Biochemist: The target is a DUF2889 domain-containing protein from Candidatus Lokiarchaeota archaeon, possibly just one domain of it.

Target sequence: MSEDTLSFNRNKFVGIEKKDEETYLVYGTIEDNLYAHEIQFEFDLNEMKITTIKGHMRRFTTPLCPPAANFLQNAVGLKLGPGYTSKVKREIARPGCRHFGNLLNECLDSIIPSILVSKWREMKEDNPEITRKEFLNEISIDYPIFKQYCVLLSDESPLRE

Starting binder sequence: SREAVLLKISVEQVKANARGLILIVDSRGGIGEEAAARLRARLDAAHERFERSTSDEENEEILRELLSILEEAQNIIAELNR

Predicted starting complex, target first:
């Protein structure tokens, strides 16, 4: 036991709930040996943007850490489009807290997959015989925004045959 | 040992998942905030106990407590969504 070789660990959790047809509730936590931080935000599916956000530092190393959560407010209005990762890095991580920026990007990276899961379930209910290839082809035509976030949906994807 | 490391990894993973579900409980407001506060106090106690732990037997007990917290959080989320 005293010779434990596990010197560090970090875990991230992302949970996404559908509040209504136009809104996701997104929850994220990041926890390691030094820090435990939480964020939650509302995400508007019509404009594909963050509408409200808040965060909390549960464990931190210095009294200077908690004010850095205030930079999360810079994420209000942030759209899930080209360059969002760099915007989070510039607006949240660098001026405030890298862990909040890292966590927020993980949460944002999870939104497209969550939409795909929801659409797969809907299409499978309507057509139980639908294949994954047919689904991916249909979703890429009907929702071009997914091409920006998934190589499998791009015009160069091997699945477009 | 490999088994001891895997047990510690399991403790960390269940703890992190429980923290995530407690945040969802908390987001419900009202009764959810009160329940989240109680669950978070248990989680924090389990975390502190784990930080002091020097035995696999104690780590197994901590894992069972964390799994109990996780299950309770899941049940509360289901109840509050009705």
């Amino acid at each position: 036991m005293s010779e434990d070789t596990l010197s560090f660990n970090r875990n991230k959790f992302v949970g996404i709930e559908k509040k209504d047809e136009e809104t996701y509730l997104v929850y994220g936590t990041i926890e390691d040996n030094l820090y435990a931080h939480e964020i939650q935000f509302e995400f508007d599916l019509n404009e594909m943007k963050i509408t409200t956000i808040k965060g909390h530092m549960r464990r931190f190393t210095t009294p200077l850490c908690p004010p850095a959560a205030n930079f999360l407010q810079n994420a209000v209005g942030l759209k899930l489009g080209p360059g969002y990762t760099s915007k989070v890095k510039r607006e949240i991580a660098r001026p405030g807290c890298r862990h909040f920026g890292n966590l927020l990007n993980e949460c944002l990276d999870s939104i497209i997959p969550s939409i795909l899961v929801s659409k797969w379930r809907e299409m499978k209910e309507d057509n139980p015989e639908i294949t994954r290839k047919e689904f991916l082809n249909e979703i890429s035509i009907d929702y071009p925004i997914f091409k920006q976030y998934c190589v499998l949906l791009s015009d160069e994807s091997p699945l477009r045959e | 040992s490999r088994e001891a490391v895997l047990l510690k990894i399991s403790v960390e993973q269940v703890k992190a998942n429980a923290r995530g579900l407690i945040l969802i409980v908390d987001s419900r407001g009202g009764i959810g905030e009160e329940a989240a506060a109680r669950l978070r106090a248990r989680l924090d106690a389990a975390h502190e106990r784990f930080e002091r732990s020097t035995s696999d037997e104690e780590n197994e007990e901590i894992l069972r407590e964390l799994l109990s917290i996780l299950e309770e959080a899941q049940n509360i989320i289901a109840e509050l969504n009705r």

Structural biologist: All the structures and binding effects we discuss are computed, and none is measured.

Biochemist: What happens with asparagine in place of the binder's Glu12?

Structural biologist: Glu12, in helix 1, rests against the target's loop residue Asn9 and hydrogen-bonds to it. The mutation is predicted to stabilize the complex, so this variant becomes the reference, our basis for comparison. Asn12 still touches Asn9, without the hydrogen bond, and the binder's Ala16 gains contact with target Glu31. A shorter, neutral side chain may let the helix settle closer.

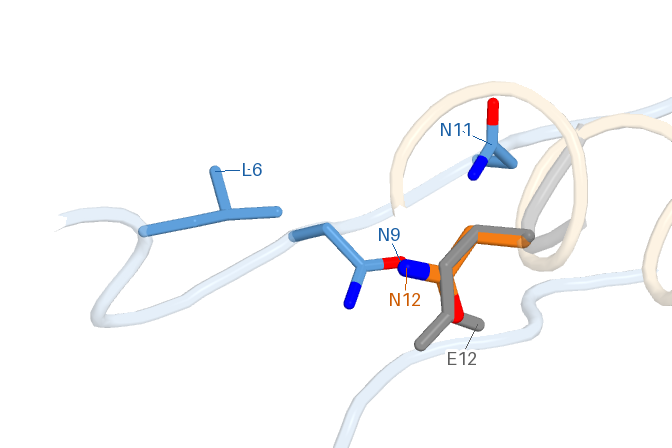
Asparagine in place of binder Glu12 near target Leu6, Asn9 and Asn11, with the old side chain gray, the new one orange and target residues blue. Dashes in these pictures mark polar contacts in a single prediction; the text counts only contacts that most of the models share.

Biochemist: And isoleucine in place of the binder's Ala16?

Structural biologist: Ala16, also in helix 1, lies against the target's strand residues Asn11 and Glu31. Isoleucine is expected to hurt badly. No reliable bound arrangement emerges, so I can only infer that the larger side chain crowds a close fit.

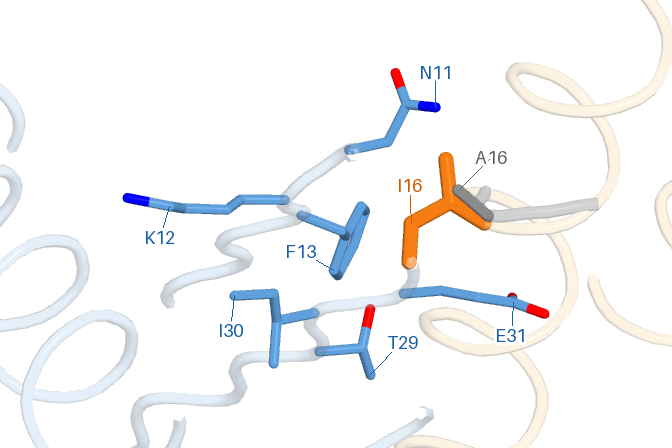
Isoleucine in place of binder Ala16, with target Asn11, Phe13, Thr29 and Glu31.

Biochemist: Suppose that isoleucine comes with histidine in place of Asp26 and tyrosine in place of Arg40 on the binder.

Structural biologist: Ala16 sits as before, Asp26 forms a salt bridge with target Arg58, and Arg40, in helix 2, lies against that same positive residue. The combination is predicted to destabilize the complex, though less than isoleucine alone. Ile16 meets target Asn11, Phe13 and Thr29, His26 only grazes Arg58, and Tyr40 hydrogen-bonds to target Glu38. The binder's Ser27 and Arg28 lose their hydrogen bonds to target Tyr27. Crowding and the lost salt bridge may both contribute.

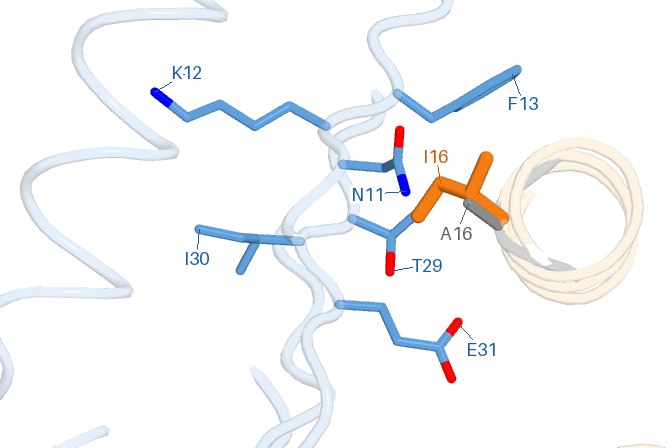
Isoleucine in place of binder Ala16 in the combined variant, with target Asn11, Phe13 and Thr29.

Biochemist: What about histidine in place of the binder's Ala16?

Structural biologist: The methyl group against target Asn11 and Glu31 gives way to a polar ring. The prediction is a large destabilization, with no dependable placement of the binder. Since a greasy side chain and a polar one both fare poorly, size is the likelier cause.

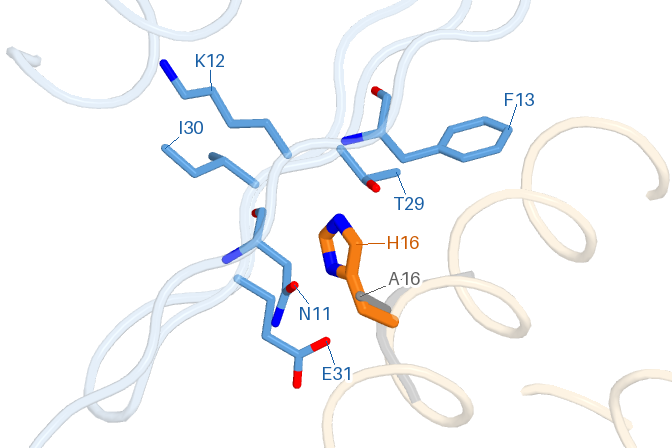
Histidine in place of binder Ala16, with target Asn11, Phe13, Thr29 and Glu31.

Biochemist: How does tyrosine in place of the binder's Arg40 do alone?

Structural biologist: Arg40 holds its positive charge beside target Arg58. Replacing it is expected to make little difference, and the reference stands. Tyr40 lies against target Glu38 and Arg58 and hydrogen-bonds to both. The binder's Arg19 gains a salt bridge to Glu38, while its Leu21 leaves target Phe13. The gains and losses may offset each other.

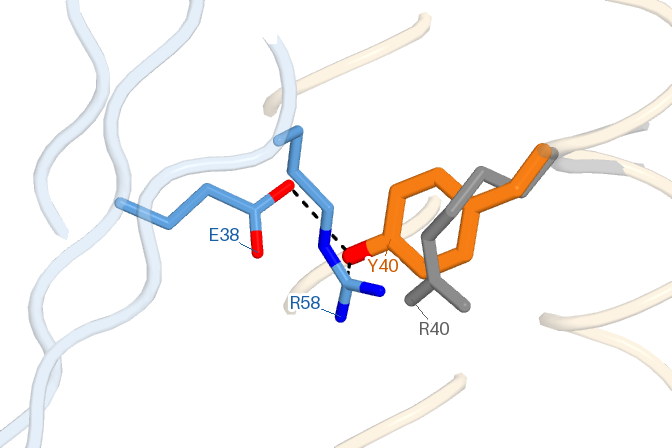
Tyrosine in place of binder Arg40, with target Glu38 and Arg58.

Biochemist: Now take that tyrosine with alanine in place of the binder's Val25 and glutamate in place of its Asp44.

Structural biologist: Arg40 neighbors target Arg58, while Val25 in helix 1 and Asp44 in helix 2 have no lasting target contact. The set is predicted to stabilize the complex greatly, and all three mutations enter the reference. Tyr40 bonds as it does alone, Ala25 stays clear of the target, and Glu44 forms a salt bridge with target Arg59. The binder's His47 and Glu51 also engage the target's loop residue Asn33. I suspect glutamate's extra reach matters, but this variant does not isolate it.

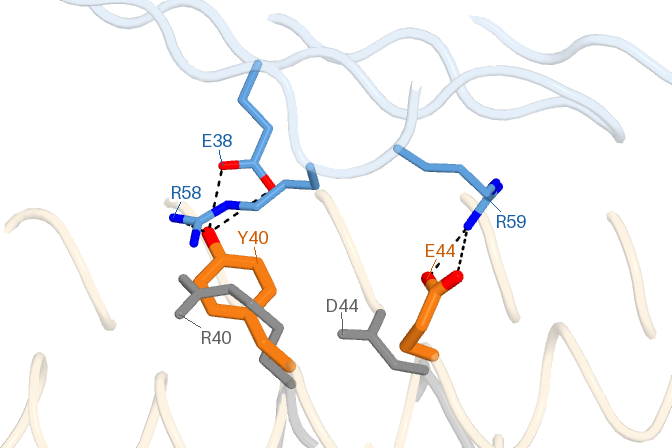
Tyrosine in place of binder Arg40 and glutamate in place of Asp44, with target Glu38, Arg58 and Arg59.

Biochemist: On this reference, what does isoleucine in place of the binder's Ala16 do?

Structural biologist: Ala16 still touches target Asn11 and Glu31. Once more, isoleucine is expected to hurt severely. It contacts target Asn11, Lys12, Thr29, Ile30 and Glu31, but the binder loses Arg19's salt bridge to target Glu38 and His47's contact with target Asn33. Extra bulk probably shifts the binder at the expense of contacts elsewhere.

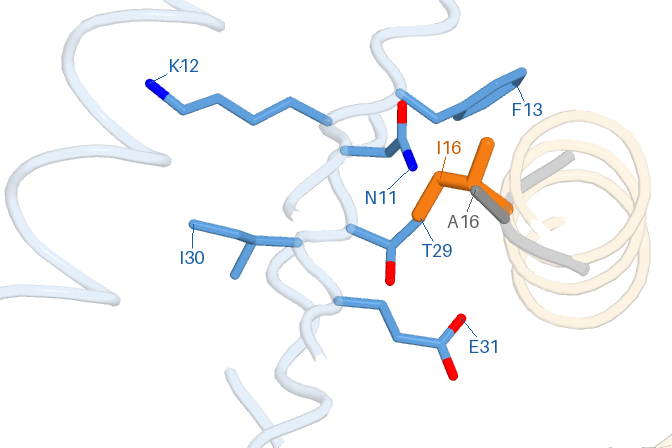
Isoleucine in place of binder Ala16, with target Asn11, Lys12, Thr29, Ile30 and Glu31.

Biochemist: Consider asparagine in place of Arg19, glutamate in place of Tyr40 and tyrosine in place of His47, all on the binder.

Structural biologist: Arg19 stretches from helix 1 across target Thr29 and Ala36, forming salt bridges with Glu31 and Glu38. Tyr40 bonds to target Glu38 and Arg58, and His47 touches target Asn33 and hydrogen-bonds to Arg59. Strong destabilization is predicted, and the model finds no convincing way to seat the binder. Removing a positive charge and adding a negative one near Glu38 could explain it, though no single mutation can be blamed.

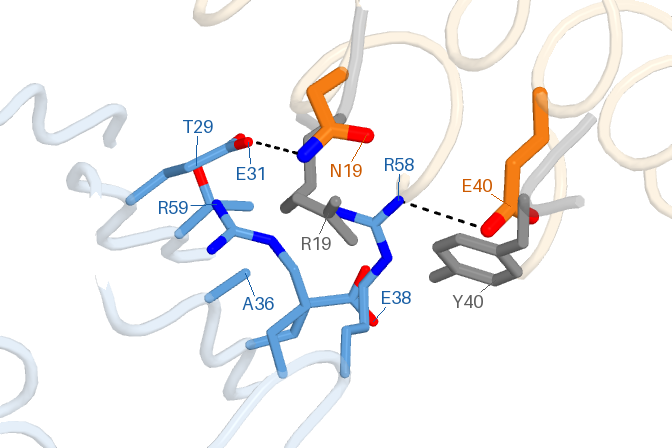
Asparagine in place of binder Arg19 and glutamate in place of Tyr40, with target Glu31, Glu38, Arg58 and Arg59.

Biochemist: What if the binder has aspartate in place of Glu44?

Structural biologist: Glu44 pairs with target Arg59. Reverting it alone is expected to hurt a great deal. Asp44 has the same charge but makes no lasting contact, apparently because it is a methylene too short. That supports a major role for Glu44 in the earlier gain.

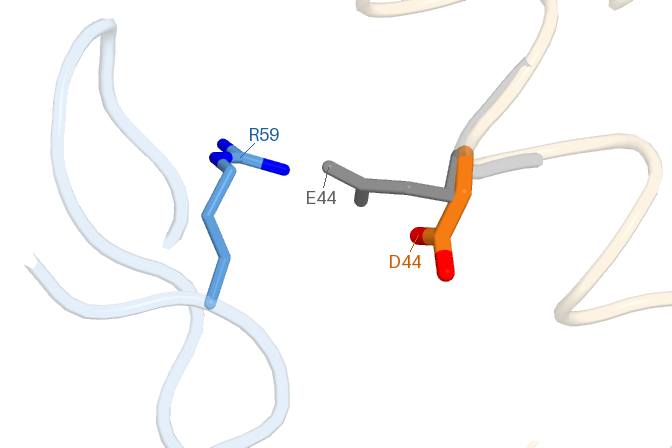
Aspartate in place of binder Glu44, with target Arg59.

Biochemist: And aspartate in place of the binder's Asn75?

Structural biologist: Asn75 is in helix 3, out of contact with the target. The complex is predicted to be about as stable as before, so the reference keeps asparagine. Asp75 makes no contact either, and its charge is probably too distant to matter.

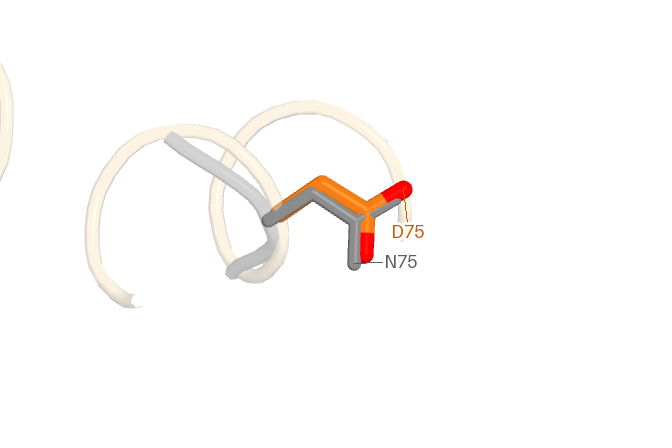
Aspartate in place of binder Asn75, with no target residue near enough to show.

Biochemist: How about leucine in place of the binder's Glu51?

Structural biologist: Glu51, in helix 2, touches target Asn33 and hydrogen-bonds to it. Leucine is predicted to destabilize the complex. It keeps the contact but cannot form the bond, and the binder's Ser27 and Arg28 lose their hydrogen bonds to target Tyr27. The Asn33 amide seems to prefer a polar partner.

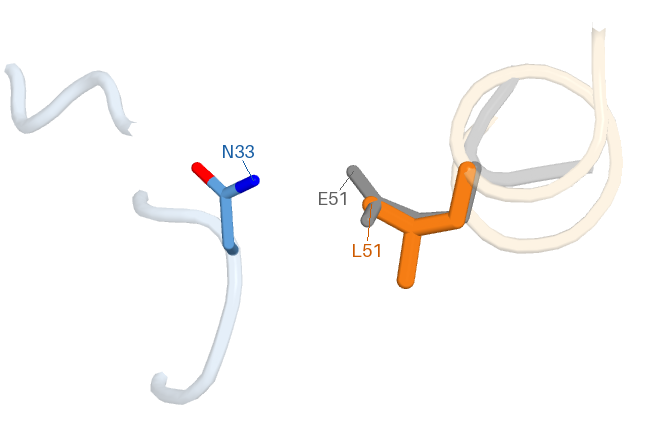
Leucine in place of binder Glu51, with target Asn33.

Biochemist: What does threonine in place of the binder's Ser27 do?

Structural biologist: Ser27, in helix 1, lies against the target's strand residue Tyr27 and hydrogen-bonds to it. This mutation is expected to hurt. Thr27 still touches the tyrosine, but neither it nor the binder's Arg28 hydrogen-bonds to it. The added methyl may disturb the alignment those bonds need.

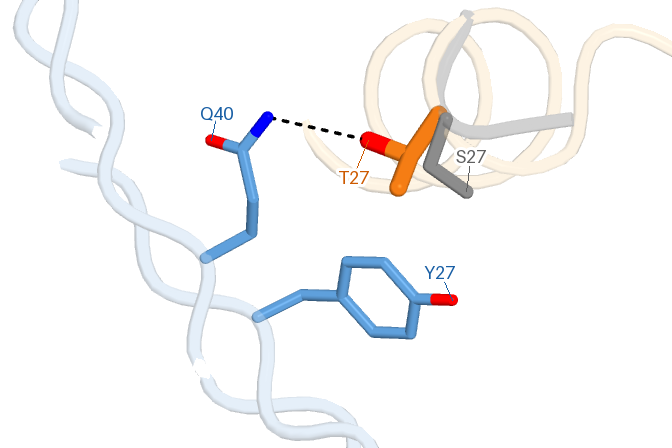
Threonine in place of binder Ser27, with target Tyr27 and Gln40.

Biochemist: And asparagine in place of the binder's Leu23?

Structural biologist: Leu23 nestles against target Tyr27 and Glu38. With asparagine, the complex is predicted to be much less stable, and the binder's position becomes uncertain. A small polar amide is probably a poor substitute for leucine's hydrophobic contact with the tyrosine ring.

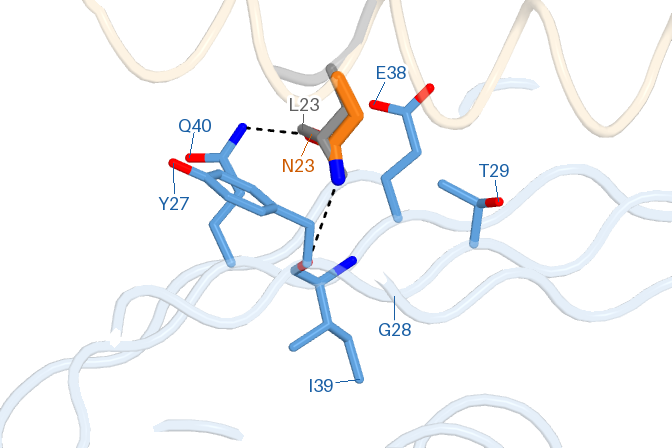
Asparagine in place of binder Leu23, with target Tyr27, Thr29, Glu38 and Gln40.

Biochemist: Suppose the binder has arginine in place of Tyr40, aspartate in place of Glu51 and alanine in place of Glu61.

Structural biologist: Tyr40 bonds to target Glu38 and Arg58, Glu51 bonds to target Asn33, and Glu61 in helix 3 has no steady contact. Together the mutations are expected to hurt. Arg40 forms a salt bridge with Glu38 but sits beside positive Arg58, while neither Asp51 nor Ala61 engages the target. Losing the Asn33 bond would fit the leucine result, although the causes cannot be separated.

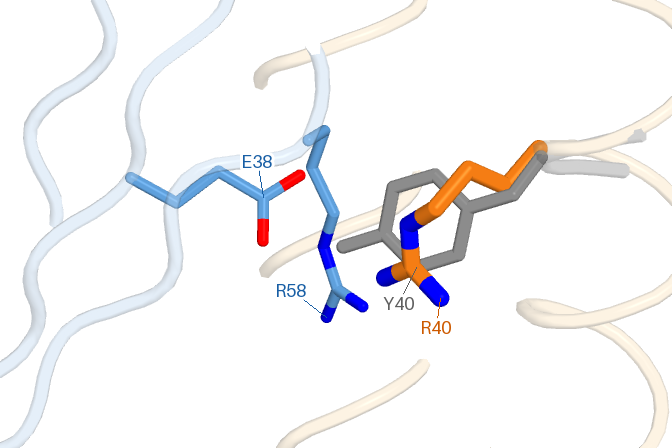
Arginine in place of binder Tyr40, with target Glu38 and Arg58.

Biochemist: What about lysine in place of the binder's Glu44?

Structural biologist: This reverses the charge of target Arg59's salt-bridge partner, and is predicted to destabilize the complex sharply. Lys44 finds no stable contact, the binder's His47 leaves target Asn33, and its Glu51 loses the hydrogen bond there. Taken with aspartate, this suggests the position needs both negative charge and length.

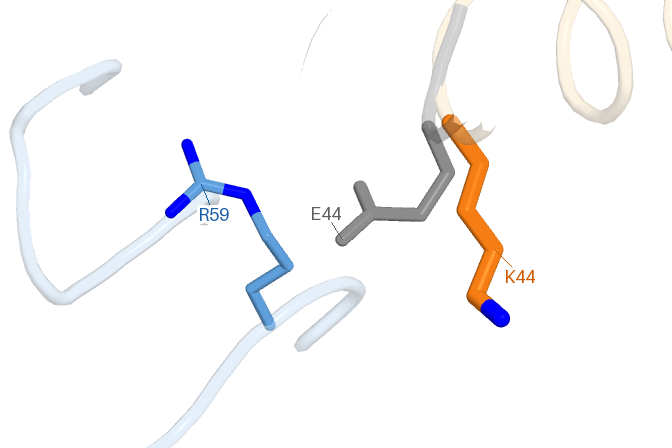
Lysine in place of binder Glu44, with target Arg59.

Biochemist: And alanine in place of the binder's Gln74?

Structural biologist: Gln74, in helix 3, has no lasting target contact. Alanine is expected to help, and it joins the reference. Ala74 does not touch the target either, but the binder's Ile9 gains contact with target Leu6, and its His47 hydrogen-bonds to the backbone of target Asn33. Alanine favors helices, so the effect may be indirect, but the contacts do not reveal how it arises.

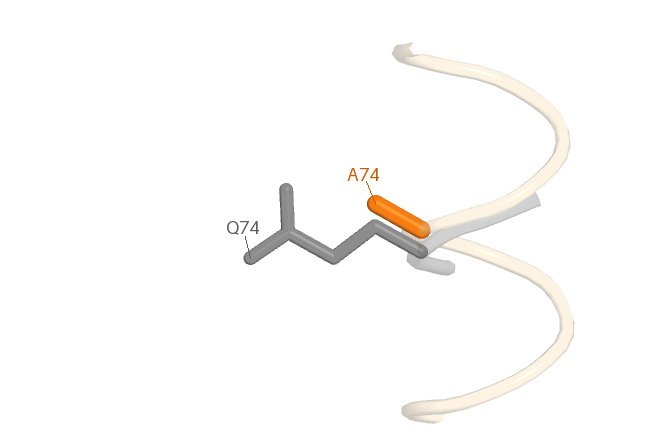
Alanine in place of binder Gln74, with no target residue near enough to show.

Biochemist: What happens with tyrosine in place of the binder's Ala16?

Structural biologist: Ala16 remains against target Asn11 and Glu31. Tyrosine is predicted to destabilize the complex greatly. It keeps those contacts and hydrogen-bonds to target Asn9, but the binder's Ile9, Asn12 and Gln13 lose their hold on target Leu6, Asn9 and Asn11, respectively. As with isoleucine and histidine, the space seems too small.

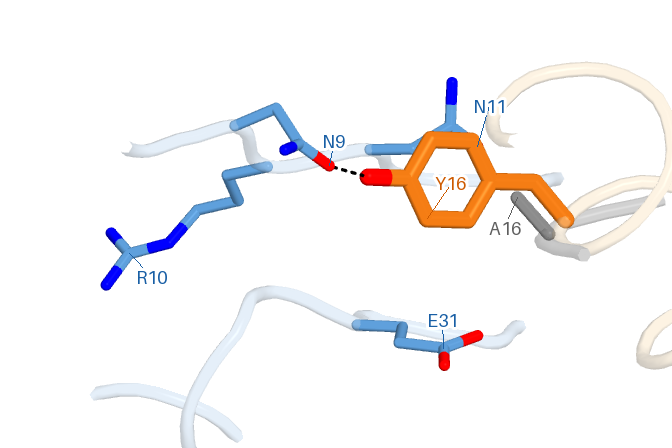
Tyrosine in place of binder Ala16, with target Asn9, Arg10, Asn11 and Glu31.

Biochemist: Which design comes out best overall?

Structural biologist: The reference carrying Asn12, Ala25, Tyr40, Glu44 and Ala74. It is predicted to form a far more stable complex than the starting binder, with a confidently modelled interface.

Final binder sequence: SREAVLLKISVNQVKANARGLILIADSRGGIGEEAAARLYARLEAAHERFERSTSDEENEEILRELLSILEEAANIIAELNR

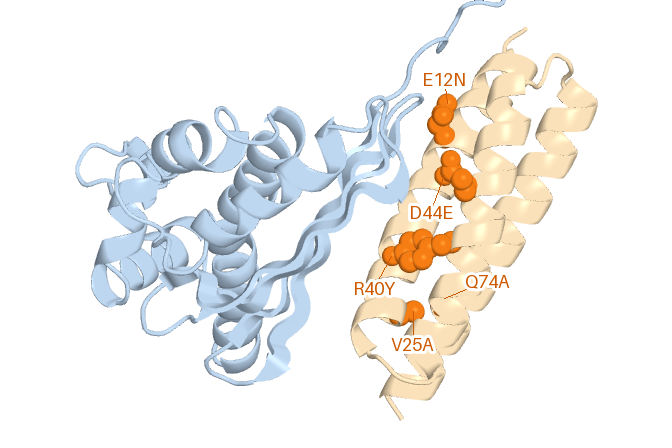
The whole final complex, with the target pale blue, the binder pale orange and side chains that differ from the start as orange spheres.

Biochemist: So what does this target want from a binder?

Structural biologist: The predictions favor a close fit of helix 1 against the target's strands. That means a small residue at binder position 16, hydrophobic leucine at 23, and serine at 27 to hydrogen-bond with target Tyr27. At 12, neutral asparagine is preferred to glutamate. The binder's Lys15 and Arg19 supply positive charge to target Glu31, with Arg19 also reaching Glu38, while its Asp26 and Arg28 pair with target Arg58 and Glu17, respectively. Those pairings are not tested singly.

On helix 2, the predictions favor glutamate at 44 to reach target Arg59, and a long hydrogen-bonding residue at 51 for target Asn33, with the binder's His47 touching both. Tyrosine at 40 bonds to target Glu38 and Arg58, though alone it brings no clear predicted gain. Away from the interface, alanine is favored at 74.

They argue against bulk at binder position 16, a small polar residue at 23, branching at 27, a shorter or positive side chain at 44, and a purely hydrophobic one at 51.